The target is the archaeal protein eL31, a component of the large ribosomal subunit. The binder is a 122-residue nanobody, and both chains are numbered sequentially, so positions do not follow an antibody numbering scheme.

Target sequence: MEKTTAKKEKKETKVKYTIPLRAAFGAKRNKRANKAVNIVNEFLLRHTKATEIKLDASLNETLWKRGIQKPPRRVTVEVVRDGDKVTASLA

Starting nanobody: QVQLQESGGGLVQPGGSLTLSCAASGYTENIYNTGWFRQAPGKENEGVAAIFSKTGGTTYADSVKGRFTISRDNAKDTVYLRMNSLKPEDTAIYYCASAVYNEERLRYDQYWGQGTQVTVSS

Predicted structure:
């Protein structure tokens, strides 16, 4: 059962996910960031049933910055639905 | 369906400067970011710098902060790496790579250039 965050009771709800990124460490160092972004994108497609995922620029940059330096083992994102699309940002 | 072409590599003395270019062609509208990576002999490939298309934000590896500057010319679909205060440790093949969102597969693909050699030697 998906956990609906209870910030406010509205039609549009914000949901938080903590997404493990451990699988990205199996990729070569120069490809880990791209793998991490795809782990997040695939996770959200699966869990939200949306047809399109839009990663907020700050989230995308965070994943790529950590791929150049040191990737995080997990990331927590906040998801807002807009029709059949969702937008994810750093929580 | 993005092609990347690096240029600007060469031989330079320690303390010198060099500017690398990464020209993108093809389906460039979905480029999310462009980065520079380098590989020195006997070492793993490492990220050097990246620039993000939507925000213009940049990031740098600690080893190059303050010496290298990444920038983008939107009119030419070209990303530059200005390298100042070069050291022998900067000797490597430099590659540019772009992350592109593939709308049909709903995933990000990474495209790479062929690389350009930078050699810092007295």
């Amino acid at each position: 059962m998906e956990k609906t965050t209870a910030k406010k009771e509205k039609k549009e709800t914000k949901v938080k996910y903590t997404i493990p990124l451990r699988a990205a460490f199996g990729a070569k160092r120069n490809k880990r960031a791209n793998k991490a972004v795809n782990i997040v994108n695939e996770f959200l497609l699966r869990h939200t049933k949306a047809t399109e995922i839009k990663l907020d620029a700050s989230l995308n940059e965070t994943l790529w910055k950590r791929g150049i330096q040191k990737p995080p083992r997990r990331v927590t994102v906040e998801v807002v639905r807009d029709g059949d699309k969702v937008t994810a940002s750093l929580a | 369906q993005v092609q990347l072409q690096e240029s600007g590599g060469g031989l330079v003395q320690p303390g010198g400067s060099l500017t690398l270019s990464c020209a993108a062609s093809g389906y460039t509208e979905n480029i999310y970011n462009t980065g520079w990576f380098r590989q020195a002999p006997g070492k793993e490939n490492e990220g050097v710098a990246a620039i993000f298309s939507k925000t213009g934000g940049t990031t740098y590896a600690d080893s190059v902060k303050g010496r290298f500057t990444i920038s983008r010319d939107n009119a030419k679909d070209t990303v530059y790496l200005r390298m100042n205060s070069l050291k022998p440790e900067d000797t490597a093949i430099y590659y540019c790579a772009s992350a592109v969102y593939n709308e049909e597969r709903l995933r990000y693909d990474q495209y790479w250039g062929q690389g350009t050699q930078v050699t810092v030697s007295s």

The site spans two helical stretches of the target, one bearing N34, V37, N38 and N41, the other A57, N60, E61, W64 and K65. Beside them lie a strand with E52 and L55, and loops with R29, N30, I68 and Q69.

All structures and binding effects here are computed, and none is measured. Each step makes one or more swaps in the parent sequence, the best design so far, and is compared with it.

## Step 1: F52L and G57N

For the F52L and G57N variant, predicted affinity declines. In the parent, F52 of CDR2 rests against target E61 and W64, while G57 only grazes E61. The variant cannot be placed reliably on the target. Losing the aromatic ring may matter, but so may losing glycine's flexibility. The starting sequence remains the parent.

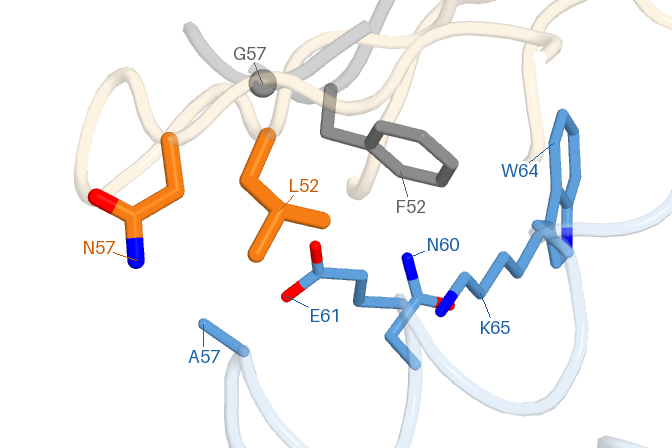
F52L and G57N near target E61 and W64, with old side chains gray, new ones orange and target residues blue. Each close-up shows one of several predicted models, with close polar atoms joined by dashes; some don't hold up in repeat predictions, and the text doesn't count them.

## Step 2: Y32E

Note: Y32E is expected to strengthen the complex. The CDR1 tyrosine lies against target N60, whereas the glutamate hardly reaches it. Less contact does not explain a gain, so the cause is unclear. Y32E enters the parent sequence.

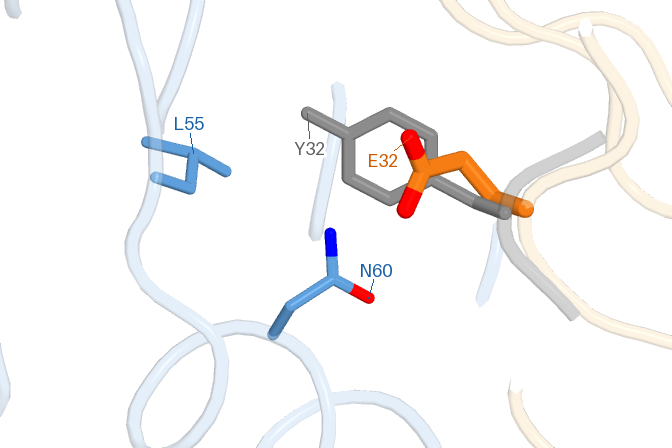
Y32E with target L55 and N60.

## Step 3: L106K

Honestly, the L106K mutant looks like a wash in the prediction. This CDR3 position keeps its backbone hydrogen bond to target N41, which needs no particular side chain. The leucine's contact with target L45 goes, and binder N33 gains a hydrogen bond to target N60. These changes may offset each other or both be minor. The parent keeps L106.

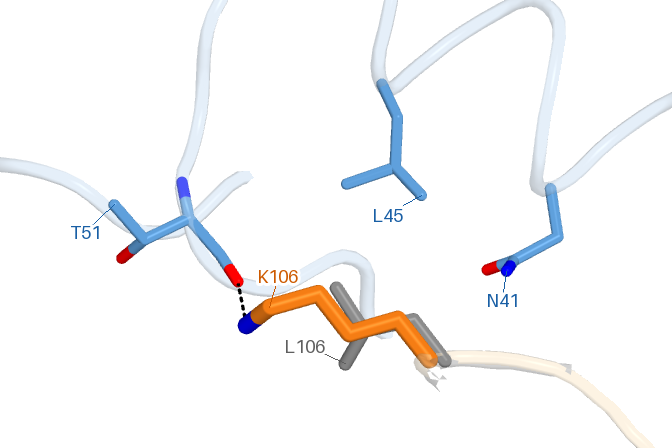
L106K with target N41, L45 and T51.

## Step 4: T58F

Basically, T58F leaves predicted binding about where it is. The CDR2 threonine skims target K65, and the larger phenylalanine still only skims E61 and K65. Binder T55 picks up contacts with target A57 and E61, and binder N33 bonds to target N60, without clear benefit. Position 58 seems too peripheral to use a ring, and T58 stays.

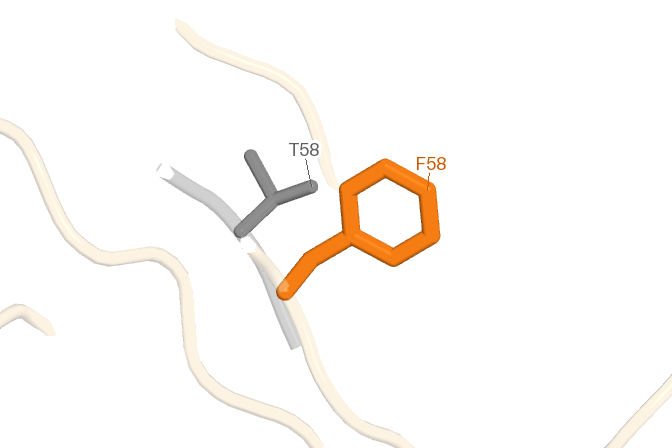
T58F, with no target residue close enough to be drawn.

## Step 5: A99V, Y101T and Y108L

Our model estimates that A99V, Y101T and Y108L together diminish binding sharply. All three sit in CDR3. In the parent, A99 touches target W64, and Y101 brushes N41 and I53. Y108 does much more, lying against target V37 and L55, hydrogen bonding to N60, and bonding through its backbone to N34 and N38.

The variant has no dependable binding geometry. Y108L is the natural suspect, though it is not tested alone. The parent is unchanged.

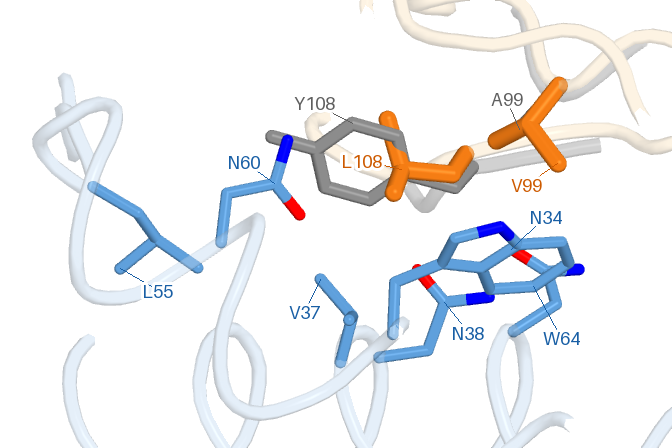
Y108L and A99V with target N34, V37, N38, L55, N60 and W64.

## Step 6: Y108F and Q110Y

For the Y108F and Q110Y variant, computed affinity falls steeply. Phenylalanine keeps the ring at 108 but lacks the hydroxyl that presumably bonds to target N60. Tyrosine adds bulk at CDR3 position 110, where glutamine meets target N34. The model finds no convincing arrangement, so the missing hydroxyl cannot be separated from possible crowding. Neither swap is kept.

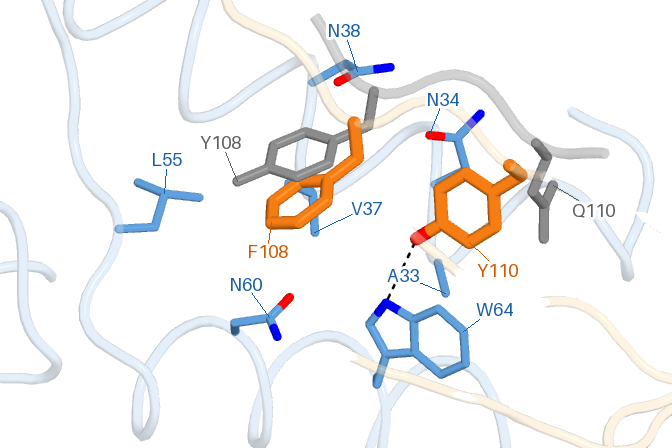
Y108F and Q110Y with target N34, V37, N38 and N60.

## Step 7: F52L and Y101I

Note: F52L with Y101I is expected to weaken the complex greatly. Binder F52 covers target E61, W64 and K65 in this parent, while Y101 has only glancing contact with N41 and I53. The variant's placement is again uncertain. Two losing variants now share F52L, which suggests that the ring matters, although each has a second swap. The parent stands.

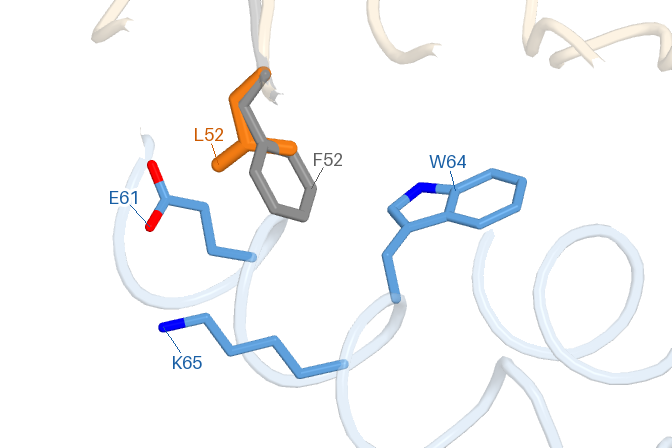
F52L, laid onto the earlier design's pose, with target E61, W64 and K65.

## Step 8: K54R and A99Q

Honestly, the K54R and A99Q mutant looks like a large improvement in predicted binding. The CDR2 lysine offers only a positive charge near the target's own K54. Arginine retains that likely repulsion, but also hydrogen bonds to the backbone of target L55 and lies along D56 and A57.

In CDR3, alanine merely touches target W64. Glutamine keeps that contact and hydrogen bonds to N34, N60 and W64, its amide able both to donate and to accept as it links the two helices. Binder N45 and G47 also gain backbone bonds to target Q69, and T59 bonds to the backbone of target K65. The swaps share the credit, and both enter the parent sequence.

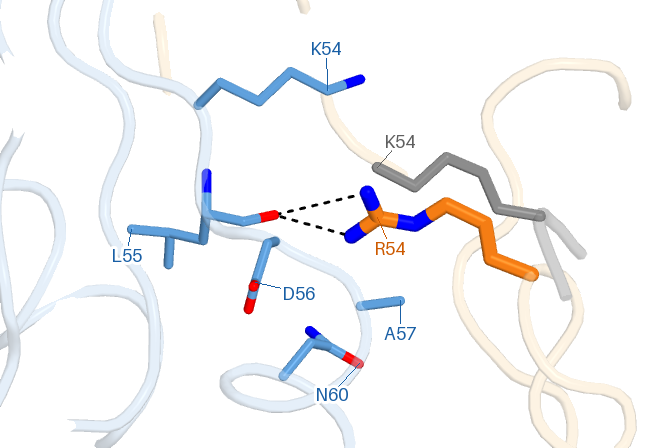
K54R with target K54, L55, D56, A57 and N60.

## Step 9: T59R

Basically, T59R pushes predicted binding far downward. The CDR2 threonine hydrogen bonds to the backbone of target K65 and sits against K65 and I68. Arginine keeps the I68 contact and forms a salt bridge with target E61, but gives up both interactions with K65. An exposed ion pair may be poor payment for a compact side chain's close fit. T59 stays.

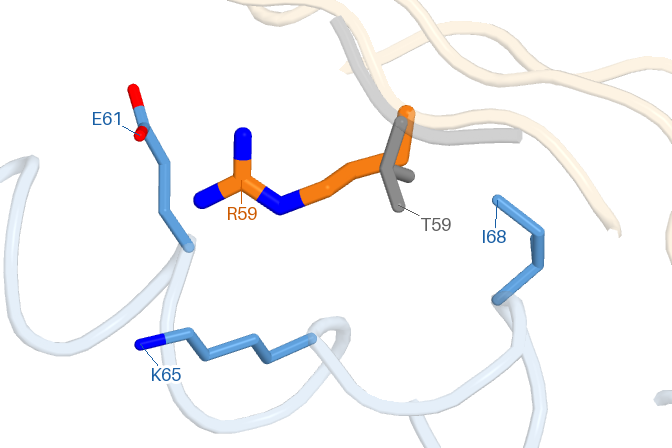
T59R with target E61, K65 and I68.

## Step 10: N33H, Q99N and D109G

Our model estimates that N33H, Q99N and D109G together reduce binding substantially. Histidine at CDR1 position 33 still touches target W64 but loses the hydrogen bond to N60. Asparagine at 99, one carbon shorter than glutamine, keeps its bond to target N34 and loses those to N60 and W64. CDR3 position 109 stays marginal to target N34.

Binder E44, N45 and T59 also lose interactions with target R29, Q69 and K65, respectively. A thinner network around N60 is a plausible cause, with no single swap isolated. None is kept.

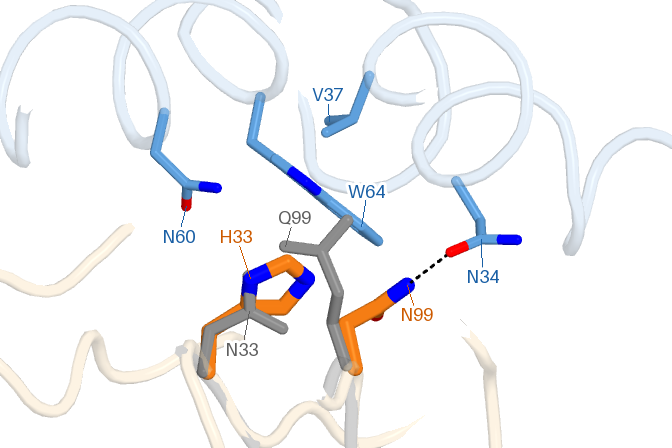
Q99N and N33H with target N34, V37, N60 and W64.

## Step 11: E103R

For the E103R variant, predicted affinity improves. The CDR3 glutamate has no lasting target contact, whereas arginine forms a salt bridge with target E52, despite coming near the positive K85. Binder Y101 now hydrogen bonds to E52, and L106 trades its contact with target L45 for one with E52. Binder R54 also loses its close approach to target K54. Reversing the charge appears to draw the loop onto this acidic strand residue. E103R joins the parent sequence.

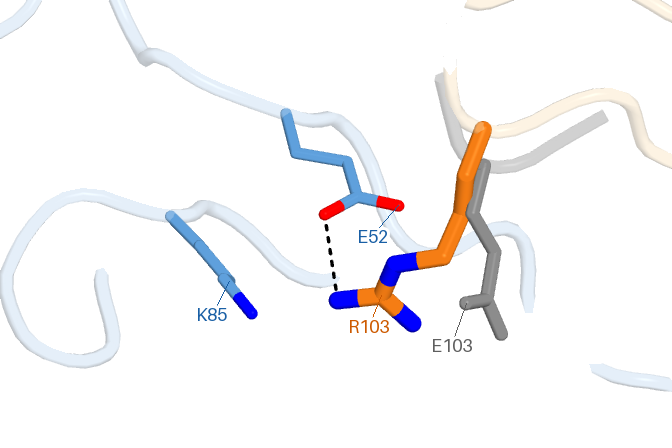
E103R with target E52 and K85.

## Step 12: N33D, F52I and D109E

Note: N33D, F52I and D109E together are expected to weaken the complex considerably. Aspartate at 33 keeps the bond to target N60 and adds one to W64, while glutamate at 109 remains peripheral. Isoleucine at 52 touches target N60 and E61 but leaves W64, which binder F37 now contacts.

The backbone bonds to target Q69 disappear, as does binder R54's contact with A57. This suggests a shifted fit that an extra hydrogen bond cannot repair, though any of the swaps could contribute. The parent is retained.

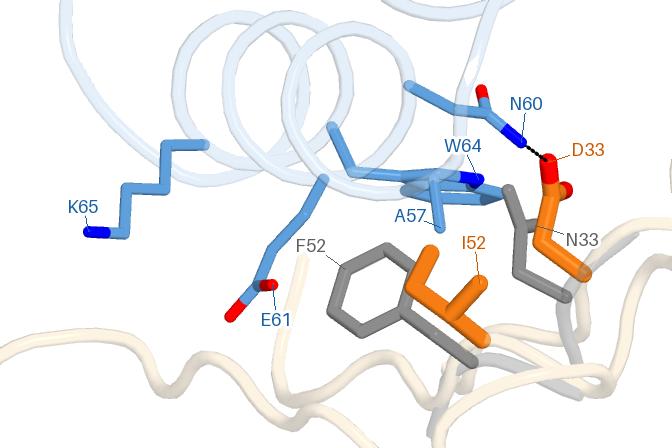
F52I and N33D with target A57, N60, E61, W64 and K65.

## Step 13: A50L, S53T and T55S

Honestly, the A50L, S53T and T55S mutant looks like an improvement in the model. All three lie in CDR2. Alanine at 50 reaches only target I68, while leucine spans I68 and W64, a good hydrophobic match. Position 53 makes no steady target contact either way, and serine at 55 preserves the hydrogen bond to target E61.

Binder E32 settles against target N60, while the N33 bond to N60 and the T59 bond to K65 are lost, so neither seems essential. A50L is the likeliest contributor but is not isolated. All three enter the parent sequence.

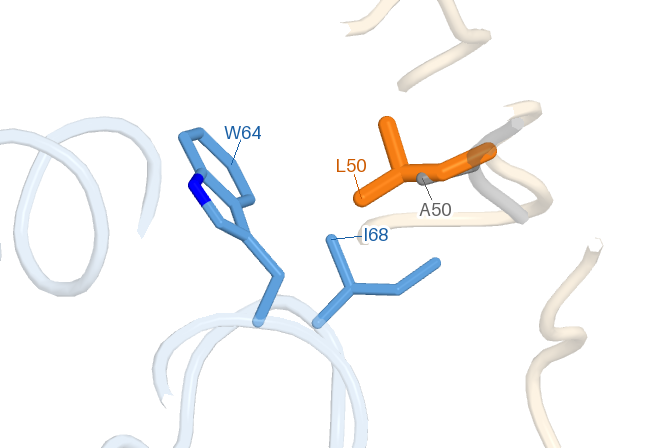
A50L with target W64 and I68.

## Step 14: F52Y and Y108G

Basically, F52Y with Y108G pushes computed binding steeply downward. Tyrosine adds a hydroxyl to the ring facing target E61 and W64. Glycine removes the entire side chain that lies against target V37, N38, N41 and L55, and may loosen the backbone that bonds to N34 and N38. No trustworthy complex emerges. The deletion of that side chain could suffice, leaving F52Y hard to judge. Both swaps are dropped.

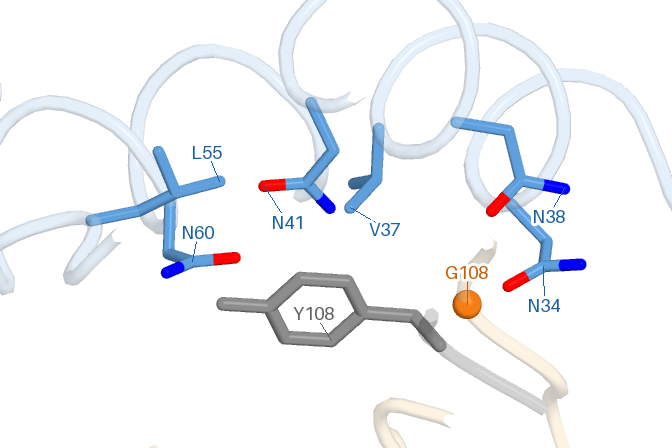
Y108G with target N34, V37, N38, N41, L55 and N60.

## Step 15: N33M, F52H and Q99E

Our model estimates that N33M, F52H and Q99E together diminish binding heavily. Methionine at 33 extends from target W64 onto N60 and E61. Histidine at 52 leaves W64 and contacts A57, N60 and E61. Glutamate at 99 touches target V37 and still bonds to N60 and W64, but loses N34, perhaps because a carboxylate cannot donate a hydrogen bond.

Binder F37 shifts from target N30 and I68 to W64, and E32 leaves N60. The loss may reflect this overall rearrangement, and the parent is unchanged.

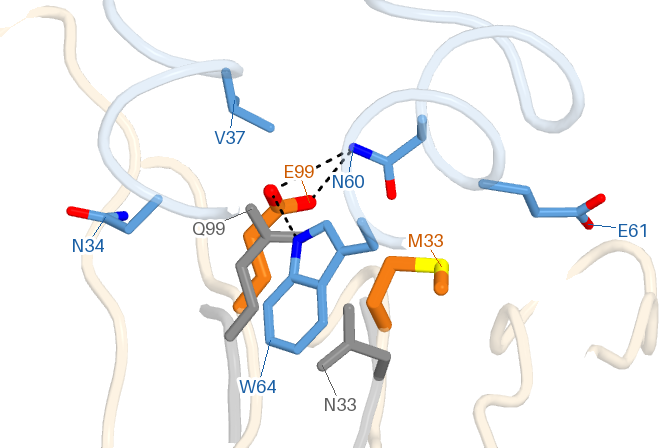
Q99E and N33M with target N34, V37, N60, E61 and W64.

## Step 16: Q99R

For the Q99R variant, predicted affinity declines sharply. Arginine still touches target W64 but loses glutamine's hydrogen bonds to N34, N60 and W64. Binder E32, F37 and Y101 also lose interactions with target N60, N30 and E52, respectively. Binder R107 gains contact with target N38 and a salt bridge with E42, apparently too little to compensate. This single swap supports the inference that glutamine's length and amide suit the space between the helices. Q99 stays.

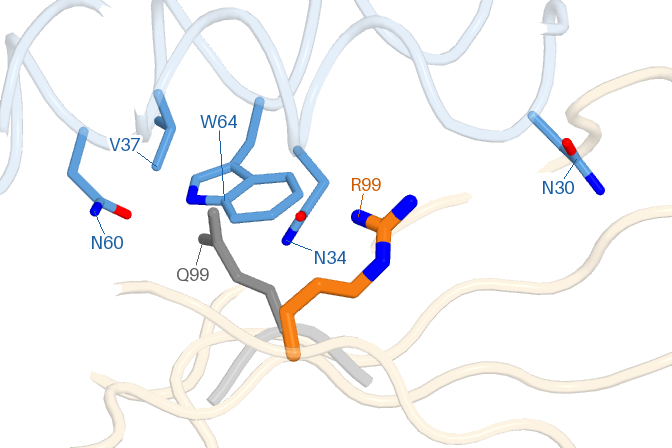
Q99R with target N30, N34, V37, N60 and W64.

## What the predictions favor

The best design comes from step 13 and carries Y32E, A50L, S53T, K54R, T55S, A99Q and E103R. It is predicted to bind far better than the start, with a confidently modelled interface.

Final nanobody: QVQLQESGGGLVQPGGSLTLSCAASGYTENIENTGWFRQAPGKENEGVALIFTRSGGTTYADSVKGRFTISRDNAKDTVYLRMNSLKPEDTAIYYCASQVYNRERLRYDQYWGQGTQVTVSS

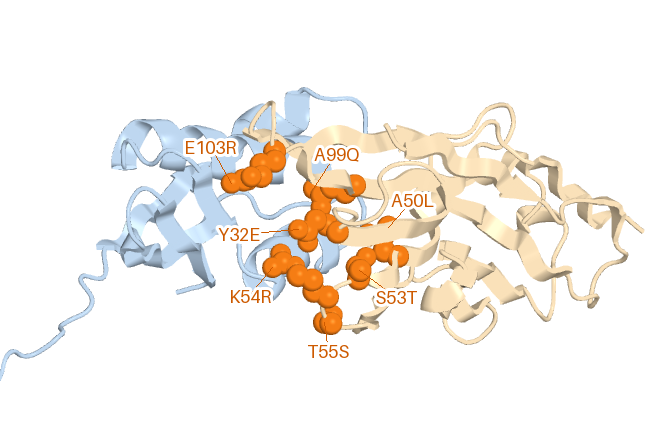
The final complex, with the target pale blue, the binder pale orange and side chains that differ from the start as orange spheres.

The predictions favor an interface centered on target W64 and its polar neighbors. Binder position 99 does best with glutamine, which links N34, N60 and W64. Phenylalanine at 52 and leucine at 50 give W64 hydrophobic cover, while tyrosine at 108 lies across target V37, N38, N41 and L55. Every variant replacing F52 or Y108 fares worse, though always alongside other swaps.

Around this center, the favored design places arginine at 103 opposite target E52, arginine at 54 by the L55 backbone, a small hydroxyl at 55 for E61, and compact threonine at 59 beside I68. Framework residues F37, E44, N45, G47 and W112 hold the target loops bearing R29, N30 and Q69. Positions 58 and 106 each tolerate the one swap tried.

The predictions argue against shortening or charging residue 99, most directly for arginine, and against giving up the rings at 52 and 108. They also discourage gaining a salt bridge at the expense of an existing close fit, as T59R does.